# Editing an antibody Fv against Listeria YajD

The starting design is an antibody Fv that sits across helices, a strand and loops of YajD, a putative HNH nuclease from Listeria.

Target: MNGSKKRIIENGKSKLVPVGYVTNQRKAFEKERARTESERTKFYKSRTWQKCRYHQLLKEPLCERCLSDGVITQAVIVHHIIDTYTSIGWDKRMDPENLESICFSCHNKETFQKKAPPPN

Starting design: VH: EVQLVQSGAEVKKPGSSVKVSCKASGYDFGIFAIHWVRQAPGQGLEWIGEIITSYGAANYNQKFKDRATLTVDKSTSTAYMELSSLRSEDTAVYYCARMKDLGPGGPAFGIWGQGTLVTVSS VL: DIQMTQSPSSVSASVGDRVTITCKASQGIGIALAWYQQKPGKSPKLLIYAGDNLESGVPSRFSDSGSGTDFTLTISSLQPEDFATYFCQQAYDPRLTFGGGTKVEIK

Numbering runs sequentially along each chain, and binder residues are marked VH or VL. Every structure and effect on binding here is a computed judgment from a model of the interface, not a measurement.

VH Ile31 rests against target Tyr54, Leu57 and Leu58, while VH Ile52 and Tyr55 cover the loop around target Ile72. CDR-H3 reaches target Arg53, Phe104 and His107, and the CDR-L3 backbone hydrogen-bonds to target Asn108.

## Step 1

Q: What does VH Met99→Ile do in CDR-H3?

A: The variant ranks far higher and becomes the working design. Methionine only grazes target Val76, whereas isoleucine packs against it. VH Leu102 also gains target Arg53 and Leu57, and VH Gly103 forms a backbone-to-backbone hydrogen bond with target Val76. The stiffer, branched side chain probably helps seat the loop along the strand.

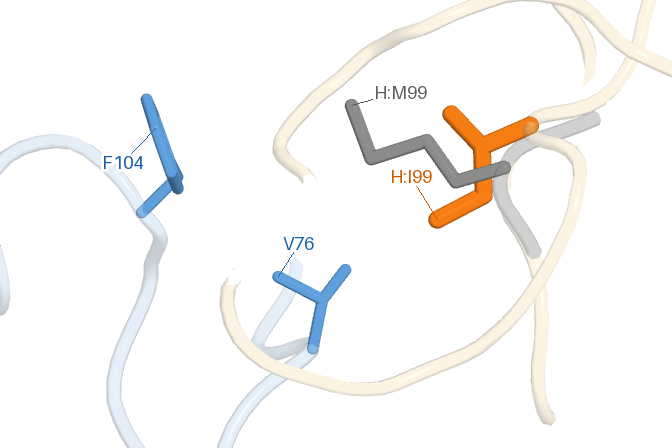
VH Met99→Ile beside target Val76 and Phe104, with the old side chain gray, the new one orange and target residues blue. Each close-up shows one of several predicted models, with close polar atoms joined by dashes; the text goes by what most predictions agree on, which may be fewer bonds.

## Step 2

Q: How do VH Ile31→Phe, Ile52→Gln, Ser54→Arg and Pro104→Ala fare together?

A: They rank far lower. In the working design, VH Ile31 covers the target's Tyr54 helix, VH Ile52 meets target Leu62 and Ile72 through Gln74, and VH Ser54 and Pro104 touch target Pro61 and Pro119, respectively. The variant cannot be placed reliably, so disruption of these largely nonpolar contacts is only a guess.

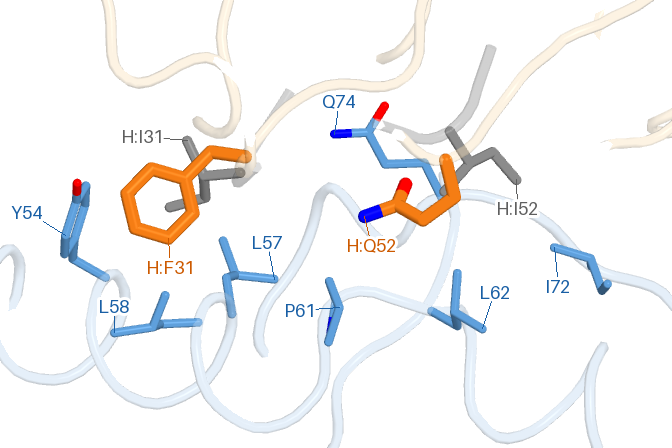
VH Ile31→Phe and Ile52→Gln near target Tyr54, Leu58, Leu62 and Ile72.

## Step 3

Q: What follows from VH Ile31→Tyr, VH Tyr55→Phe and VL Tyr92→Phe?

A: Computed binding goes down sharply. VH Tyr31 keeps target Tyr54 and Leu58 but loses Leu57 and the backbone hydrogen bond to Gln74, while VH Asp28 lets go of target Tyr54. VH Phe55 retains its partners, and VL Phe92 packs against target Asn108. The losses cluster in CDR-H1, suggesting that the larger ring fits poorly there.

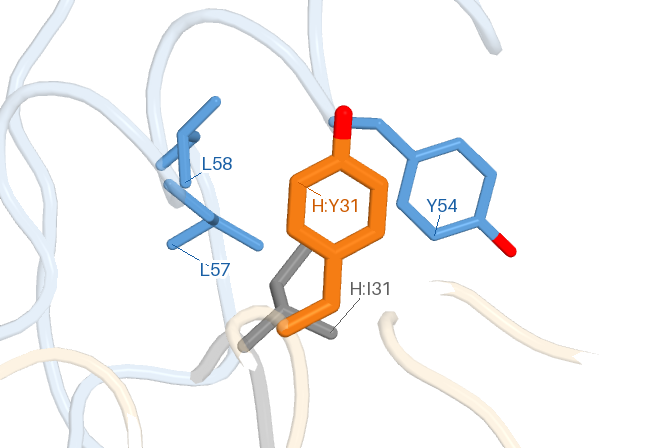
VH Ile31→Tyr with target Tyr54, Leu57 and Leu58.

## Step 4

Q: What about VH Asp28→Leu, Gly30→Tyr, Ile52→Asn and Thr53→Tyr?

A: This set is far inferior by the score, and its placement is uncertain. Leucine cannot reproduce the side-chain hydrogen bond from VH Asp28 to target Tyr54, and asparagine offers target Leu62 and Ile72 less nonpolar surface. The tyrosines add bulk where there was little or no contact. Any of these could contribute.

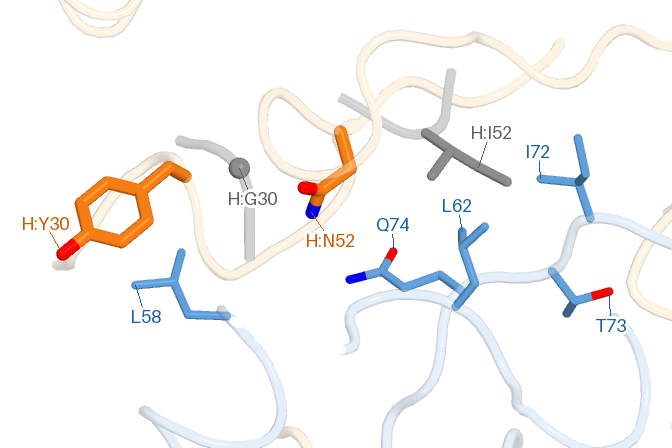
VH Ile52→Asn and Gly30→Tyr near target Leu58, Leu62, Ile72 and Gln74.

## Step 5

Q: Where do VH Tyr55→Arg, Asn59→Met, Leu102→Val and Gly103→Glu lead?

A: They are predicted to destabilize the complex greatly. Beforehand, VH Tyr55 covers target Leu62 and Ile72, VH Asn59 hydrogen-bonds to the target Ile72 backbone, and VH Leu102 and Gly103 hold target Val76. No dependable arrangement emerges afterward, but charges beside these nonpolar residues are plausibly costly.

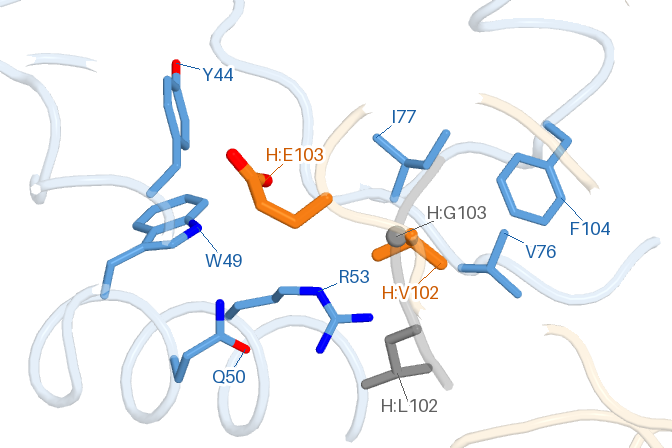
VH Leu102→Val and Gly103→Glu near target Arg53, Val76 and Ile77.

## Step 6

Q: What happens with VH Ile31→Tyr, Glu50→Ser and Pro107→Phe?

A: The variant ranks far lower. VH Glu50 had only brushed target Gln74, and VH Pro107 had leaned on target Phe104. The new contacts cannot be read with confidence. Sharing VH Tyr31 with step 3 casts suspicion on that edit without isolating it.

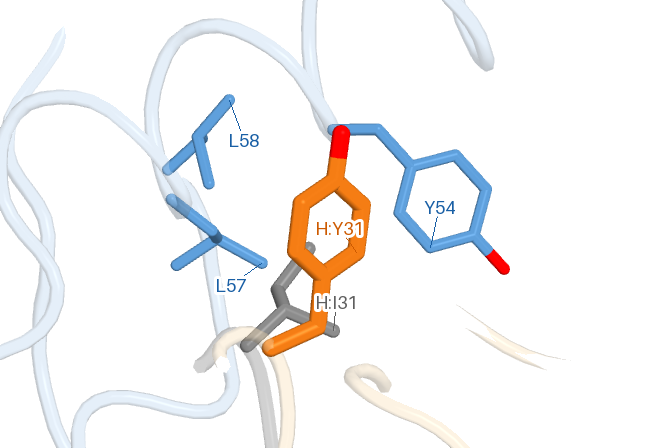
VH Ile31→Tyr beside target Tyr54, Leu57 and Leu58.

## Step 7

Q: How does the design respond to VH Ile31→Leu, Ala57→Leu and Ile99→Met?

A: Computed binding falls steeply, with no trustworthy placement. Restoring methionine undoes step 1 and presumably its packing on target Val76. Altered branching at VH position 31, or extra bulk at VH position 57 near target Ile72, may add to the loss.

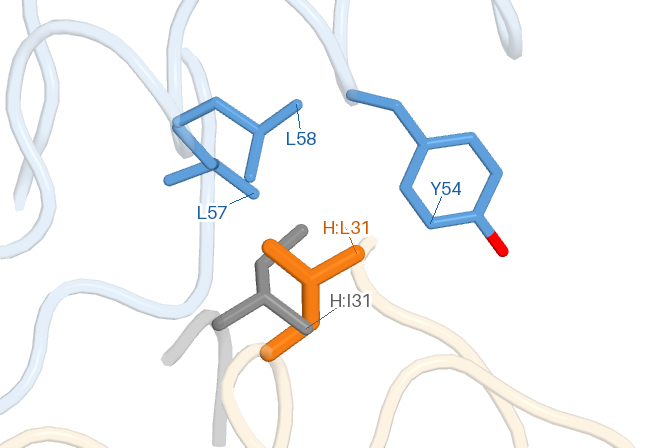
VH Ile31→Leu with target Tyr54, Leu57 and Leu58.

## Step 8

Q: What comes of VH Tyr55→Trp, Pro104→His and Gly105→Trp?

A: The result is inferior by the score. VH Trp55 keeps target Leu62 and Ile72, VH His104 trades target Pro119 for Ile77 and His107, and VH Trp105 only skims target Phe104, as glycine did. Meanwhile VH Asn59 loses its hydrogen bond, VH Leu102 leaves target Arg53, and VH Pro107 leaves target Phe104. The larger rings may displace their neighbors.

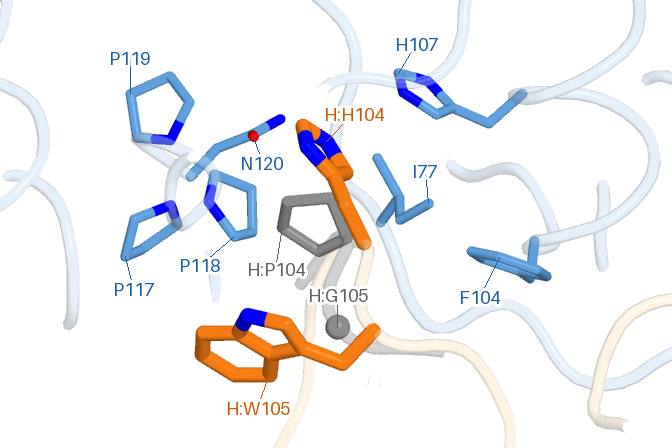
VH Pro104→His and Gly105→Trp near target Ile77, Phe104, His107 and Pro119.

## Step 9

Q: What does VH Ala33→Ser do alone?

A: It ranks about level and is not kept. Alanine in CDR-H1 packs against target Gln74, while serine makes only glancing contact. The site appears to accept either small side chain.

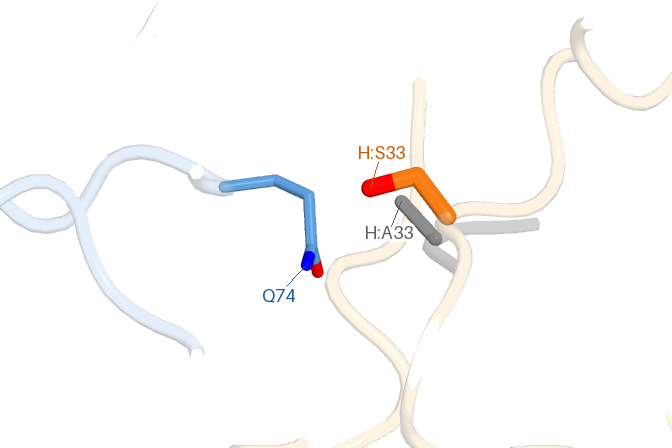
VH Ala33→Ser beside target Gln74.

## Step 10

Q: How do VH Ile31→Leu, Ile52→His, Asn59→Phe and Gly106→Tyr compare?

A: They rank far below the working design, and the modelled arrangement is unreliable. Both well-packed isoleucines change, phenylalanine cannot make asparagine's hydrogen bond to the target Ile72 backbone, and a ring replaces glycine near target Phe104. These possible causes cannot be separated.

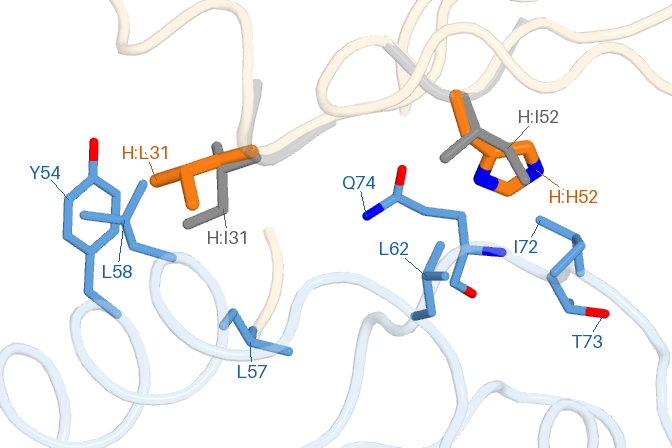
VH Ile31→Leu and Ile52→His, laid onto the earlier design's pose, near target Tyr54, Leu57, Ile72 and Gln74.

## Step 11

Q: What is the effect of VH Asp28→Trp, Ser54→Phe and Gly105→Val with VL Tyr92→Ser?

A: Computed binding goes down. VH Trp28 lies against target Tyr54 and Leu58 but lacks aspartate's hydrogen bond. VH Phe54 still meets target Pro61, and VH Val105 stays at the edge of target Phe104. VL Ser92 exchanges light contacts for a backbone hydrogen bond to target Ser105. With gains and losses mixed, the contacts give no clear cause.

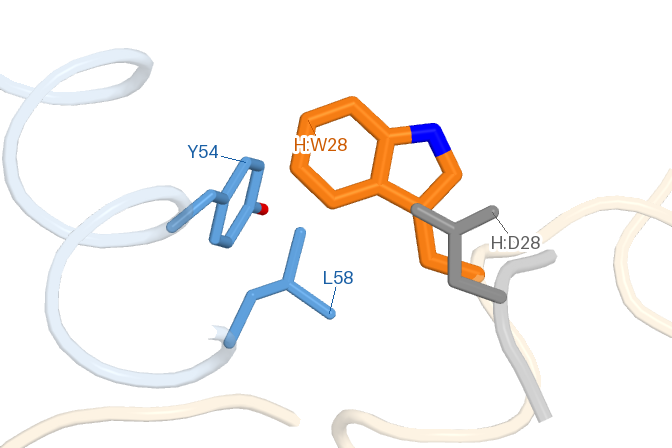
VH Asp28→Trp with target Tyr54 and Leu58.

## Step 12

Q: What about VH Ser54→Val and Gly103→Phe with VL Ala91→Met and Pro94→Ser?

A: The set is predicted to destabilize the complex strongly. VH Phe103 reaches target Tyr44 but gives up glycine's backbone bond with target Val76, and VH Asp28 stops packing against target Tyr54. VH Val54 keeps target Pro61, and the VL edits involve only marginal contacts. Glycine may be what lets the loop approach the strand.

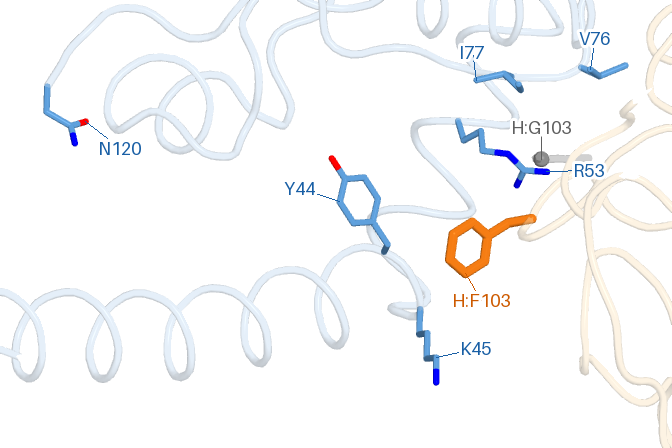
VH Gly103→Phe near target Tyr44, Arg53, Val76 and Ile77.

## Step 13

Q: How do VH Asp28→Met, Leu102→Ile, Pro104→Lys and Pro107→Glu fare?

A: Computed binding is essentially unchanged, and the working design stays. VH Ile102 adds packing on target Tyr54 and a backbone hydrogen bond to target Arg53. VH Met28 shifts to target Leu58, while VH Asp101 takes over hydrogen bonding to target Tyr54. The charged replacements lose the prolines' packing on target Pro119 and Phe104, so gains and losses may cancel.

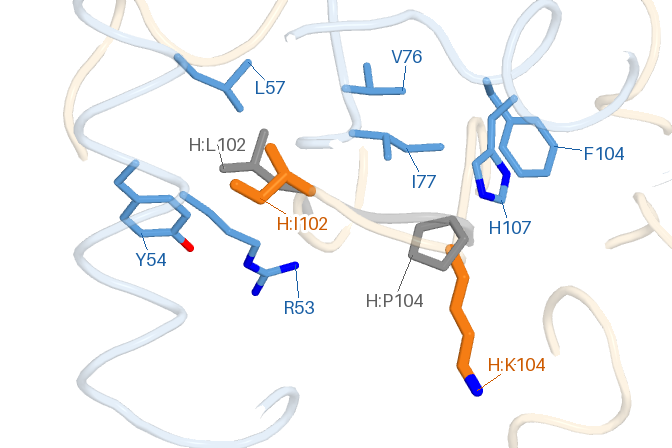
VH Leu102→Ile and Pro104→Lys near target Arg53, Tyr54, Val76 and Phe104.

## Step 14

Q: What follows from VH Gly30→Leu, VH Leu102→Ile and VL Pro94→Asn?

A: The variant is superior by the score, and all three edits enter the working design. VL Asn94 hydrogen-bonds to the backbone of target Ser105, which proline only brushed. VH Ile102 keeps target Arg53 and Leu57 but loses Val76, and VH Leu30 has no lasting contact.

Elsewhere, VH Ile99 gains target Phe104 as VL Ala32 loses it, VH Pro104 meets target His107, and the VL Ala91 backbone bonds to target Asn108. A closer fit along this helix may explain the gain, though no edit is isolated.

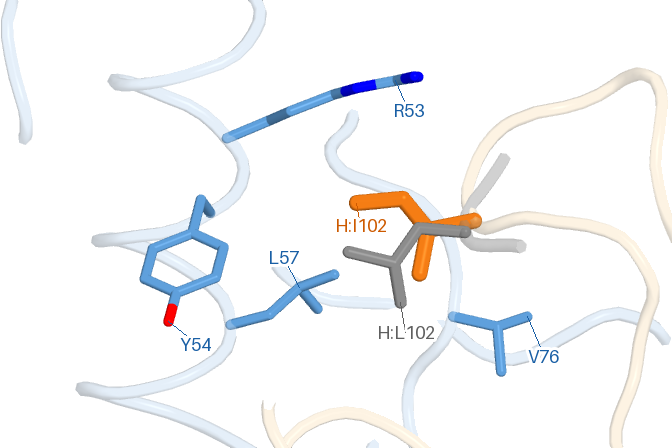
VH Leu102→Ile with target Arg53, Tyr54, Leu57 and Val76.

## Step 15

Q: What happens with VH Ala33→Ser, Pro107→Val and Phe109→Leu plus VL Ile31→Ser?

A: The variant ranks higher and becomes the working design. VH Ser33 keeps target Gln74, and VH Val107 packs against target Val76 where proline met Phe104. VH Asp28, Phe32 and Ile102 gain target Leu58, Tyr54 and Ile77, respectively, while the contacts that VH Ile99, VH Pro104 and VL Ala91 gained in step 14 disappear.

Neither VH Leu109 nor VL Ser31 steadily touches the target. Since VH Ser33 alone was neutral, the benefit may come from added nonpolar packing or from indirect loop adjustments.

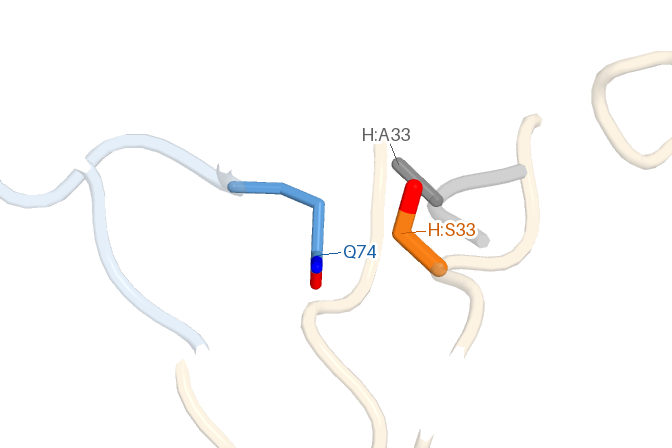
VH Ala33→Ser with target Gln74.

## The resulting design

The step 15 design is the best overall and ranks far above the start. It carries VH Gly30→Leu, Ala33→Ser, Met99→Ile, Leu102→Ile, Pro107→Val and Phe109→Leu, plus VL Ile31→Ser and Pro94→Asn.

Final design: VH: EVQLVQSGAEVKKPGSSVKVSCKASGYDFLIFSIHWVRQAPGQGLEWIGEIITSYGAANYNQKFKDRATLTVDKSTSTAYMELSSLRSEDTAVYYCARIKDIGPGGVALGIWGQGTLVTVSS VL: DIQMTQSPSSVSASVGDRVTITCKASQGIGSALAWYQQKPGKSPKLLIYAGDNLESGVPSRFSDSGSGTDFTLTISSLQPEDFATYFCQQAYDNRLTFGGGTKVEIK

Its interface is confidently modelled. VH Asp101 forms a salt bridge with target Arg53 and a hydrogen bond to target Tyr54. VL Tyr92 lies against target Phe104, Ser105 and Asn108, and VL Asn94 now bonds to the target Gln74 backbone.

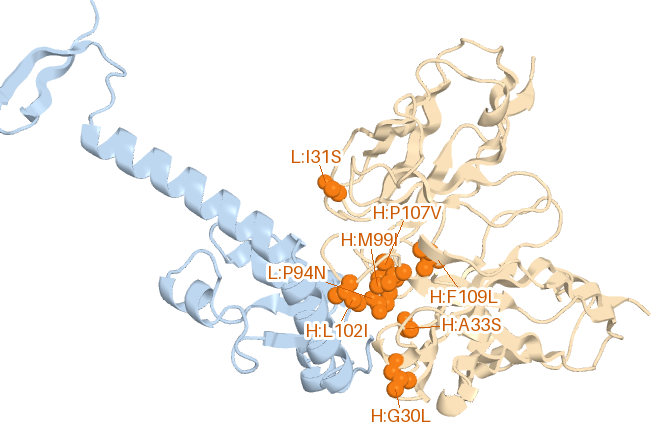
The final complex, with the target pale blue, the binder pale orange and side chains that differ from the start as orange spheres.

## What this target wants

The predictions favor branched, nonpolar side chains at the center: VH Ile31 on target Tyr54, Leu57 and Leu58, VH Ile52 around target Leu62 and Ile72, and VH Ile99, Ile102 and Val107 around target Val76. Only VH Ile99 has its benefit shown in isolation.

Around that center, the favored designs keep aromatic rings at VH Tyr55 and VL Tyr92, a small residue at VH position 33, and VH Gly103 for backbone pairing with the strand. Their polar side chains have definite partners: VH Asp101 faces target Arg53, while VH Asn59 and VL Asn94 reach the target backbone.

The predictions disfavor sets that replace VH Ile31, make VH Ile52 polar, put a large side chain at VH Gly103, or load the loops with additional big rings. Those edits always come in groups, so each caution is an inference.